User: The target is the molybdopterin synthase sulfur carrier subunit, and the binder is a nanobody. Both chains are numbered sequentially from 1.
Target sequence: MIKVLFFAQIREIIGESSLELQAQGQSISELLRNLSQRNSRFALALQDKKVLCSVNKVLVDELYIIQDGDEVAFFPPVTGG
Starting binder sequence: DVQLVESGGGSVQAGGSLRLSCAASGKSLSDLLYGWFRQAPGKEREGVAAGLEEYDVTYYADSVKGRFTVSLDNAENTVYLQMNSLKPEDTALYYCAAAAEYSGKFKLPEAYDYWGQGTQVTVSS

Predicted structure:
């Protein structure tokens, strides 16, 4: 079981701040794909979007392999302007 | 438009500590992805640590995890790299970097728009 957190505009579009699911052994990119397929709100928020990801408050890239008990957070990219 | 100036490099014996500073002008580091890179002779520049203040997240390379700490002093617009338990393998030219726009490739030098001149760290056995 892992916990997934959604922040800012991602949270607003999805309508949930968090959820729990089984994702141990998946990469971040696989998790994003699977989440994008849950319903239309998830697809709107996550599909084909550049999102940033952290695991347990540590920035990770799309190749990170999820471990049991991880807290995964997604947040939108930030532009400096 | 953003300038980064590193300081705090030097020579220490193995097991010692150093604190690097990177003072920024032009933009607030609290609005940027900031990072530390290093380059040893004959090696490619590698990511050491990164931080994004807005979401309170950090990154550390496995080789330095537990020994190095990145932090931001927002009032001084300065990012620090505290390096403890230094090893000869940490000998390198250390660079401060920042990105105004980030795409998740925070470990790679090409993700960063602004660079300092570098400060040398030498760890002797």
């Amino acid at each position: 079981m892992i916990k997934v957190l959604f922040f800012a505009q991602i949270r607003e579009i999805i309508g949930e701040s968090s959820l729990e699911l089984q994702a141990q052994g998946q990469s971040i990119s696989e998790l994003l794909r699977n989440l994008s397929q849950r319903n239309s709100r998830f697809a709107l928020a996550l599909q084909d979007k550049k999102v940033l990801c952290s695991v347990n408050k540590v920035l990770v890239d799309e190749l990170y392999i999820i471990q049991d008990g991880d807290e995964v957070a997604f947040f939108p990219p930030v532009t400096g302007g | 438009d953003v300038q980064l100036v590193e300081s705090g490099g030097g020579s220490v014996q193995a097991g010692g500590s150093l604190r690097l500073s990177c003072a920024a002008s032009g933009k607030s580091l609290s609005d940027l992805l900031y990072g530390w890179f290093r380059q040893a002779p004959g090696k490619e520049r590698e990511g050491v640590a990164a931080g994004l203040e807005e979401y309170d997240v950090t990154y550390y390379a496995d080789s330095v995890k537990g020994r190095f700490t990145v932090s931001l002093d927002n009032a001084e617009n300065t990012v620090y790299l505290q390096m403890n338990s230094l090893k000869p393998e940490d000998t390198a030219l250390y660079y401060c970097a920042a990105a105004a726009e980030y795409s998740g490739k925070f470990k790679l030098p090409e993700a960063y728009d602004y660079w300092g001149q570098g400060t040398q760290v030498t760890v002797s056995s």
The structures and binding effects discussed here, however plausible, are all computed; none has been measured. The first trial makes two CDR2 mutations in the binder, V57->A and Y59->S. V57 packs against the target's S54, K57, L59 and F75, while Y59 lightly touches V58 and L59. Stronger binder, weaker binder, or no change?

Reply: Weaker binder, by prediction, so the starting design remains the running best. The variant's placement on the target is too uncertain to read new contacts. A likely reason is lost nonpolar surface: alanine is smaller than valine, and serine gives up tyrosine's ring.

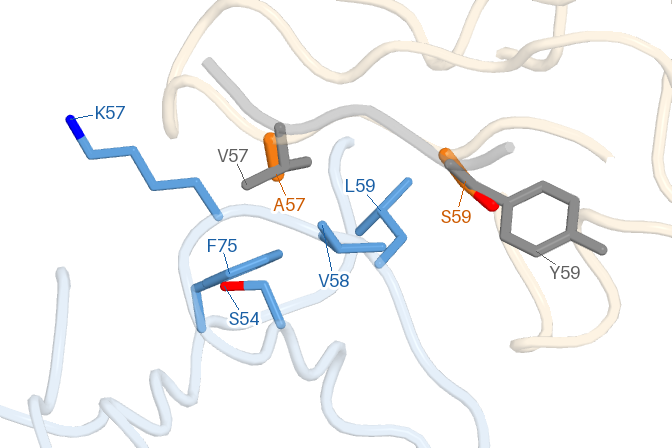
Close-up of V57->A and Y59->S near the target's S54, K57, V58, L59 and F75, with old side chains gray, new ones orange and target residues blue. Only one of the repeated predictions is pictured each time, with dashes for its possible hydrogen bonds; the text follows the consensus of the predictions, so the two can differ.

User: The next trial has three CDR2 mutations: Y55->D, V57->I and T58->K. Y55 packs on the target's F75, V57 covers S54, K57, L59 and F75, and T58 makes backbone H-bonds to K57 and L59. How does this alter the way the binder recognises the target?

Reply: Recognition is predicted to worsen, and the running best is unchanged. The model doesn't settle on a dependable pose, so the fate of those H-bonds is unknown. Y55->D probably hurts, since it swaps an aromatic ring for a negative charge beside F75, but the three effects can't be separated.

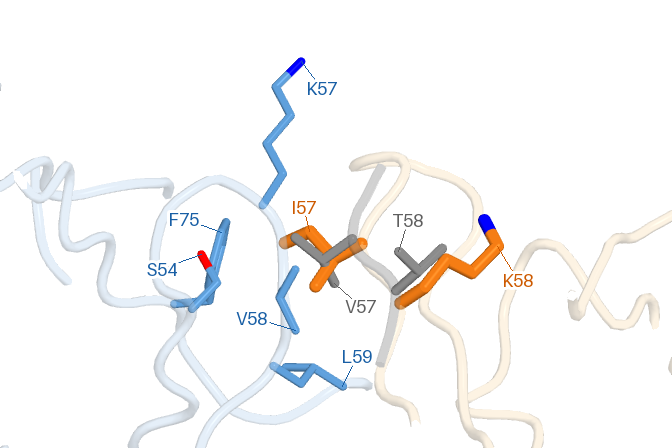
Close-up of V57->I and T58->K near the target's S54, K57, V58, L59 and F75.

User: Now V57->Q in CDR2 is paired with A100->T in CDR3. V57 has the same four target neighbours as before, and A100 makes a backbone H-bond to the target's G80. Would you expect this pair to destabilise the complex?

Reply: Yes, the complex is predicted to be less stable, and the pair is dropped. No new contacts can be trusted here. Glutamine's polar side chain is plausibly a poor substitute for valine beside L59 and F75, though A100->T may share the blame.

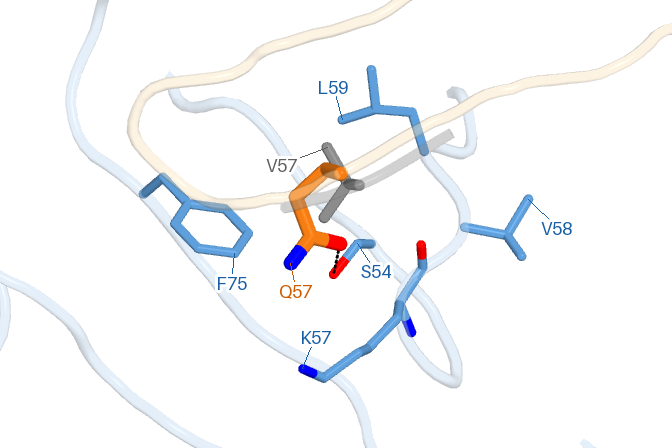
Close-up of V57->Q near the target's S54, K57, V58, L59 and F75.

User: This trial combines Y55->V and D56->W in CDR2 with Y102->M in CDR3. Y55 packs on the target's F75, D56 forms a salt bridge with K57, and Y102 packs on L52 and V78. Beneficial, detrimental or neutral?

Reply: Detrimental, as predicted, so the starting design still leads. The new arrangement is too uncertain to describe. The mutations remove two tyrosine rings and the negative charge that pairs with K57, and any of these losses could contribute.

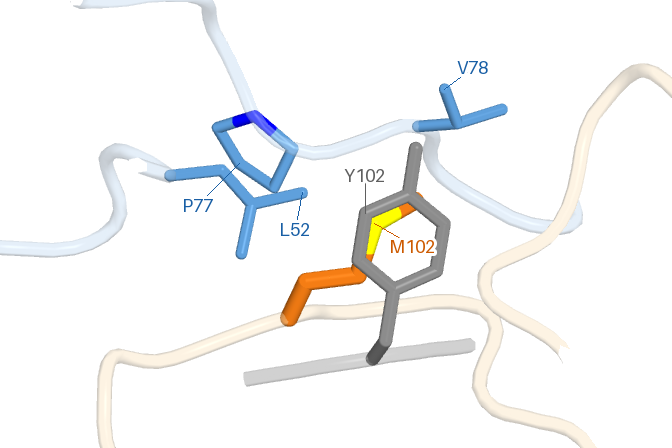
Close-up of Y102->M near the target's L52, P77 and V78.

User: What about L33->H in CDR1 with Y55->F in CDR2? L33 just grazes the target's L59, and Y55 packs on F75. Which bin does the pair belong in: stronger, weaker or unchanged?

Reply: Weaker, according to the prediction, and the running best stays put. The variant again lacks a reliable pose. Phenylalanine keeps the aromatic ring, so the contacts don't explain the result; the more polar histidine near L59 is one possible cause.

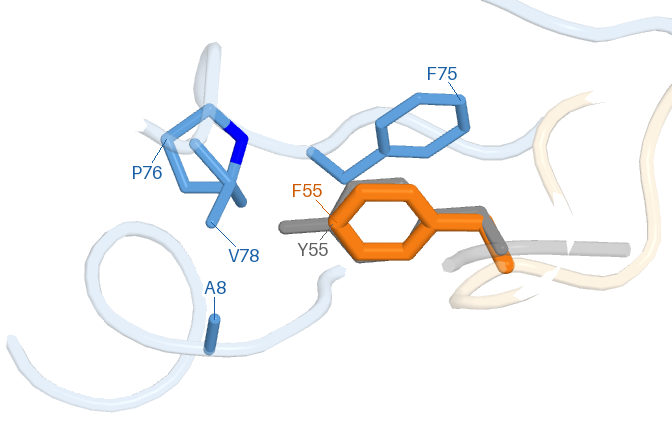
Close-up of Y55->F near the target's A8, F75, P76 and V78.

User: Next come two CDR3 mutations, E101->R and G104->P. E101 makes slight contact with the target's V78, and G104 makes slight contact with L52. How does recognition change?

Reply: Recognition is predicted to improve, and both mutations are carried forward. R101 now lightly meets T79, while P104 packs on K50. Proline's added nonpolar surface may help, but the trial doesn't show which mutation matters more.

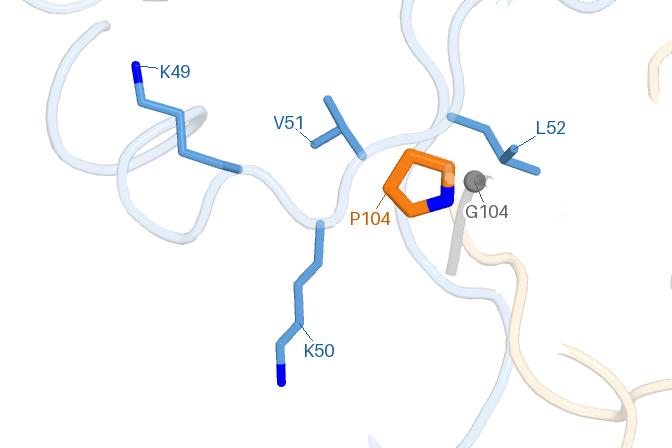
Close-up of G104->P near the target's K49, K50, V51 and L52.

User: From that new running best, the trial makes S103->G and F106->W, both in CDR3. S103 lightly touches the target's L52, and F106 packs on L59 and V60. Is the complex likely to be destabilised?

Reply: No, it is predicted to be far more stable, and the pair joins the running best. W106 keeps L59 and V60 and adds L52, while G103 lightly touches L52 and P77. Nearby, R101 now packs on T79 and G80, and Y102 gains a backbone H-bond to V78. Tryptophan's larger aromatic surface probably contributes, though S103->G is not tested separately.

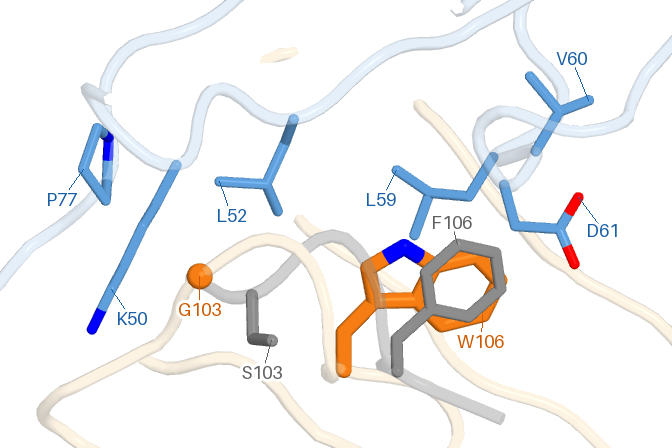
Close-up of F106->W and S103->G near the target's K50, L52, L59, V60, D61 and P77.

User: Now D56->S in CDR2 goes with G103->V in CDR3. D56 has its salt bridge with the target's K57, and G103 sits lightly against L52 and P77. Which label fits: beneficial, detrimental or neutral?

Reply: Detrimental, and by a large predicted margin, so neither is kept. S56 only grazes K57, and V103 lightly touches L52 and V78. R101 loses T79 and G80; Y102 leaves V78 for K50 and P77, and A100 regains a backbone H-bond to G80. Serine cannot replace aspartate's charge, but the wider CDR3 rearrangement may matter as much.

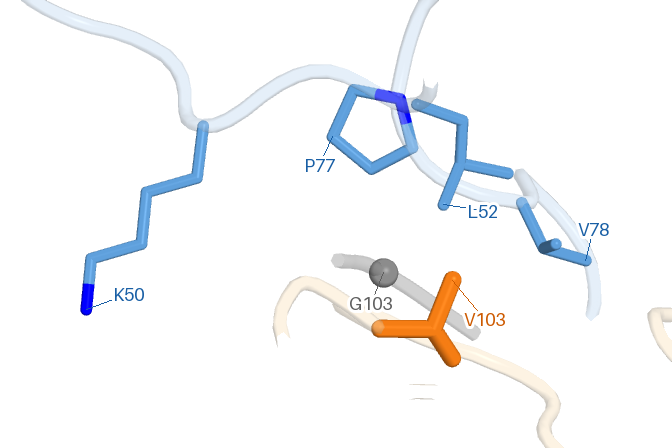
Close-up of G103->V near the target's K50, L52, P77 and V78.

User: This trial makes E54->L in CDR2 and P104->D and L108->G in CDR3. P104 packs on the target's K50; E54 and L108 have no steady target contact. Stronger, weaker or no change?

Reply: Stronger, by prediction, so all three are carried forward. D104 still packs on K50 and adds a backbone H-bond to it. Its negative charge also suits a lysine neighbour. L54 and G108 still lack steady contact with the target, so any contribution from them is unexplained.

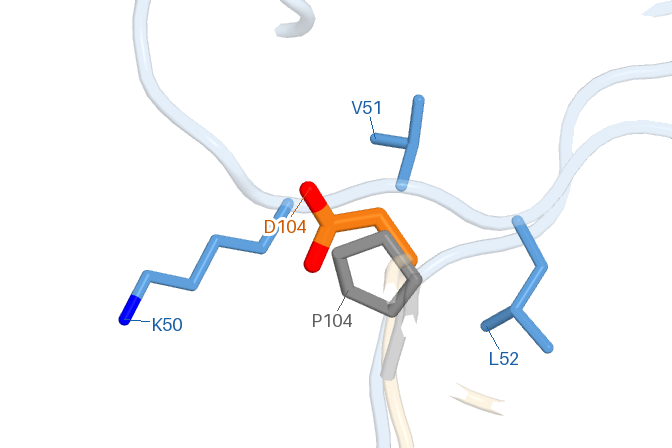
Close-up of P104->D near the target's K50, V51 and L52.

User: With those in place, consider Y55->M in CDR2 and G103->I in CDR3. Y55 now packs on the target's F7 and F75, while G103 lightly touches K50, L52 and P77. What happens to recognition?

Reply: It is predicted to worsen greatly, and the running best is retained. The pose becomes too doubtful to assign contacts. Methionine is nonpolar but not aromatic, so losing the ring beside two phenylalanines is a reasonable suspect, alongside the bulk added at G103.

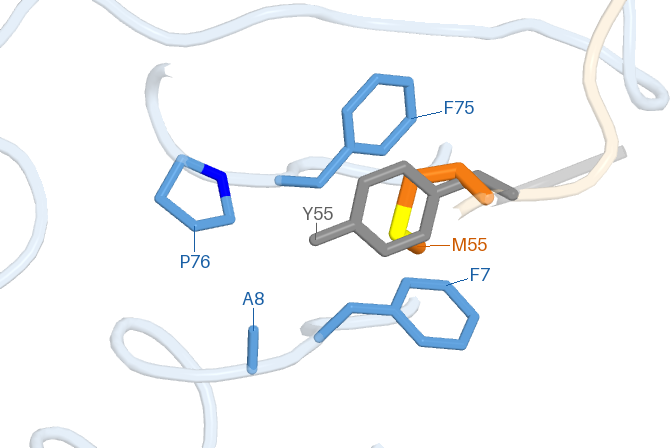
Close-up of Y55->M near the target's F7, A8, F75 and P76.

User: Next are D56->Y in CDR2 and G103->D in CDR3. D56 now only grazes the target's K57, and G103 has the same light contacts with K50, L52 and P77. Would this destabilise the complex?

Reply: No, predicted stability stays about the same. With no clear gain, the pair is not carried forward. Y56 still grazes K57, and D103 packs on K50, but D104 now lies near the target's E62, a like charge. That repulsion may offset the new contact with K50.

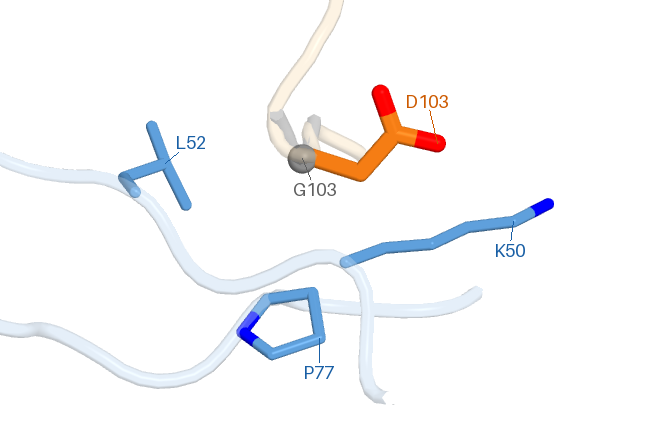
Close-up of G103->D near the target's K50, L52 and P77.

User: This trial makes Y55->K in CDR2 with R101->K and Y102->Q in CDR3. Y55 packs on the target's F7 and F75, R101 on T79 and G80, and Y102 on L52 and V78 with a backbone H-bond to V78. Beneficial, detrimental or neutral?

Reply: Detrimental, with a large predicted loss, so the running best holds. No trustworthy pose shows what replaces the old contacts. R101->K preserves the positive charge; losing two aromatic rings at Y55 and Y102 is a likelier problem, though the trial can't prove it.

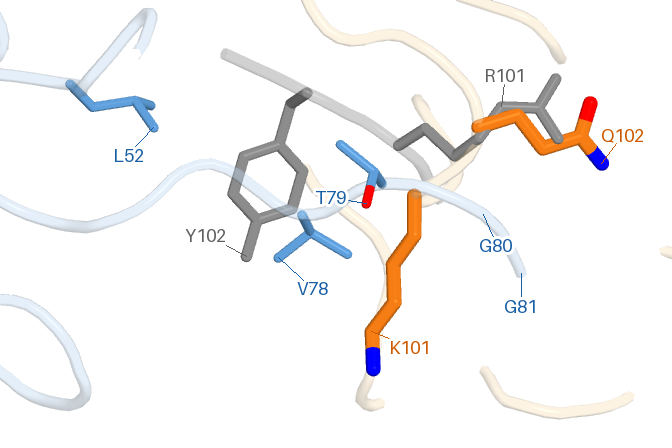
Close-up of R101->K and Y102->Q, with the variant laid onto the earlier design's pose, near the target's L52, V78, T79, G80 and G81.

User: Take V57->H in CDR2 with R101->S in CDR3. V57 packs on the target's S54, K57, L59 and F75; R101 packs on T79 and G80. Which bin?

Reply: Weaker binder, and predicted to be much weaker, so both are rejected. The contacts after mutation remain unclear. Histidine is more polar than valine, and serine is much shorter than arginine, so both sites may lose useful packing.

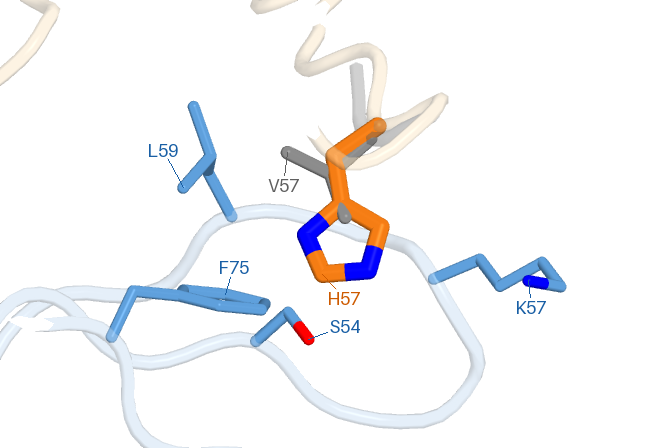
Close-up of V57->H, with the variant laid onto the earlier design's pose, near the target's S54, K57, L59 and F75.

User: Now D56->N in CDR2 is joined by Y102->E and G103->N in CDR3. D56 grazes the target's K57, Y102 packs on L52 and V78 with its backbone H-bond to V78, and G103 lightly touches K50, L52 and P77. How is recognition affected?

Reply: It is predicted to be far worse, and the running best doesn't move. N56 still grazes K57, but E102 has no steady target contact. N103 lightly touches L52, P77 and V78, while R101 loses T79 and G80 and D104 loses its backbone H-bond to K50. A charged glutamate is probably a poor replacement for tyrosine beside L52 and V78.

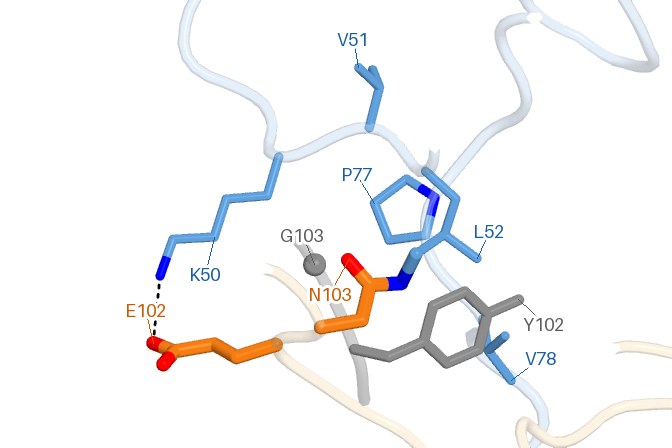
Close-up of Y102->E and G103->N, with the old binder laid onto the new pose, near the target's K50, V51, L52, P77 and V78.

User: What if Y59->D in CDR2 is combined with R101->T in CDR3? Y59 lightly touches the target's L59, and R101 packs on T79 and G80. Is the complex destabilised?

Reply: Yes, strongly so in the prediction, and the pair is discarded. The modelled pose is not dependable enough to give new contacts. Y59->D places a charge near nonpolar L59, while R101->T shortens the side chain; either could contribute.

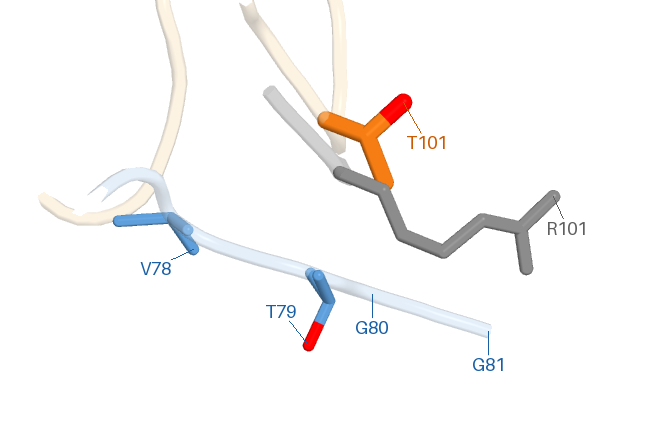
Close-up of R101->T near the target's V78, T79, G80 and G81.

User: Consider Y55->H in CDR2 and R101->I in CDR3. Y55 packs on the target's F7 and F75, and R101 on T79 and G80. Which label applies?

Reply: Detrimental, again with a large predicted drop, so the running best survives. The new contacts can't be assigned. Histidine is aromatic but smaller and more polar than tyrosine, and isoleucine lacks arginine's length and charge. The separate effects remain unknown.

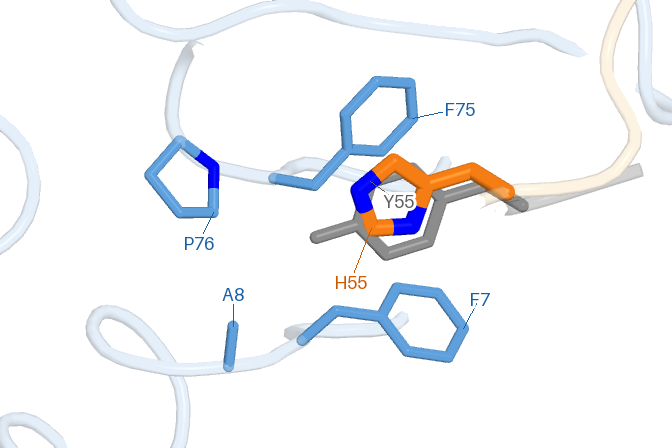
Close-up of Y55->H near the target's F7, A8, F75 and P76.

User: This trial makes three CDR3 mutations: R101->T, G103->V and W106->Y. R101 packs on the target's T79 and G80, and G103 lightly touches K50, L52 and P77. W106 packs on L52, L59 and V60, and its side chain H-bonds to V60's backbone. Stronger, weaker or unchanged?

Reply: Much weaker, by prediction, so none is adopted. T101 still packs on T79 and G80, V103 only grazes V78, and Y106 keeps L59 alone. D104 exchanges its packing and backbone H-bond for a salt bridge with K50. Tyrosine's smaller aromatic surface may explain part of the loss.

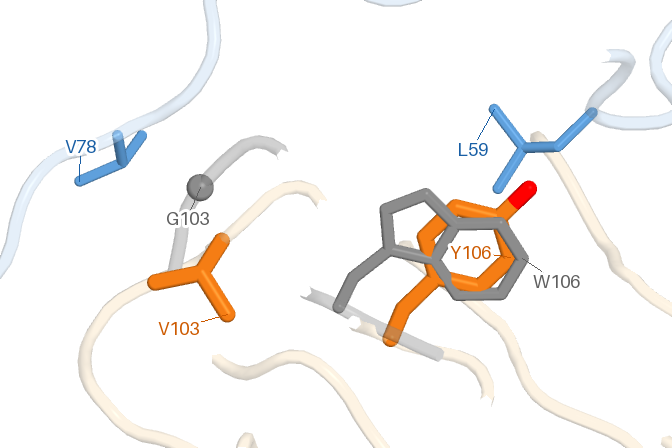
Close-up of W106->Y and G103->V, with the old binder laid onto the new pose, near the target's L59 and V78.

User: That was the last trial. Which design is the overall best, and what does this target want from a binder?

Reply: The overall best is the design from the E54->L, P104->D and L108->G trial, predicted to bind far better than the start.
Final binder sequence: DVQLVESGGGSVQAGGSLRLSCAASGKSLSDLLYGWFRQAPGKEREGVAAGLELYDVTYYADSVKGRFTVSLDNAENTVYLQMNSLKPEDTALYYCAAAARYGDKWKGPEAYDYWGQGTQVTVSS

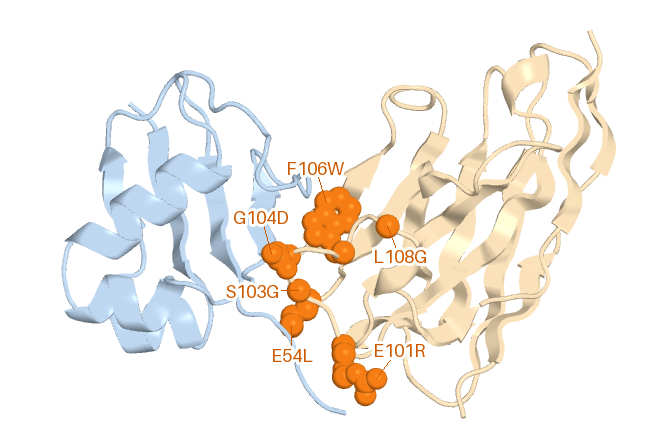
The whole final complex, with the target pale blue, the binder pale orange and the side chains that differ from the start shown as orange spheres.

The predictions favor nonpolar and aromatic side chains over the target's F7, L52, L59, V60, F75 and V78. In CDR2, keep Y55 and V57: every replacement tried at either position falls in a losing trial, though always alongside other mutations. T58 adds backbone H-bonds to K57 and L59. D56 looks less critical, since D56->Y with G103->D is about neutral.

In CDR3, favor a large aromatic at 106, where W106 covers L52, L59 and V60, and keep Y102 against L52 and V78. R101 suits T79 and G80; K, S, T and I there all appear in losing combinations, and T101 loses even with those contacts intact. Keep 103 small: V, I and N accompany large losses, though D is tolerated in one pair. D104 suits K50, and K107 forms a salt bridge with D61 that no trial tests.

Avoid putting charge or extra polarity against the nonpolar patches, or trading away the large aromatics. Because the mutations came in groups, these are leanings to test one at a time, not settled rules.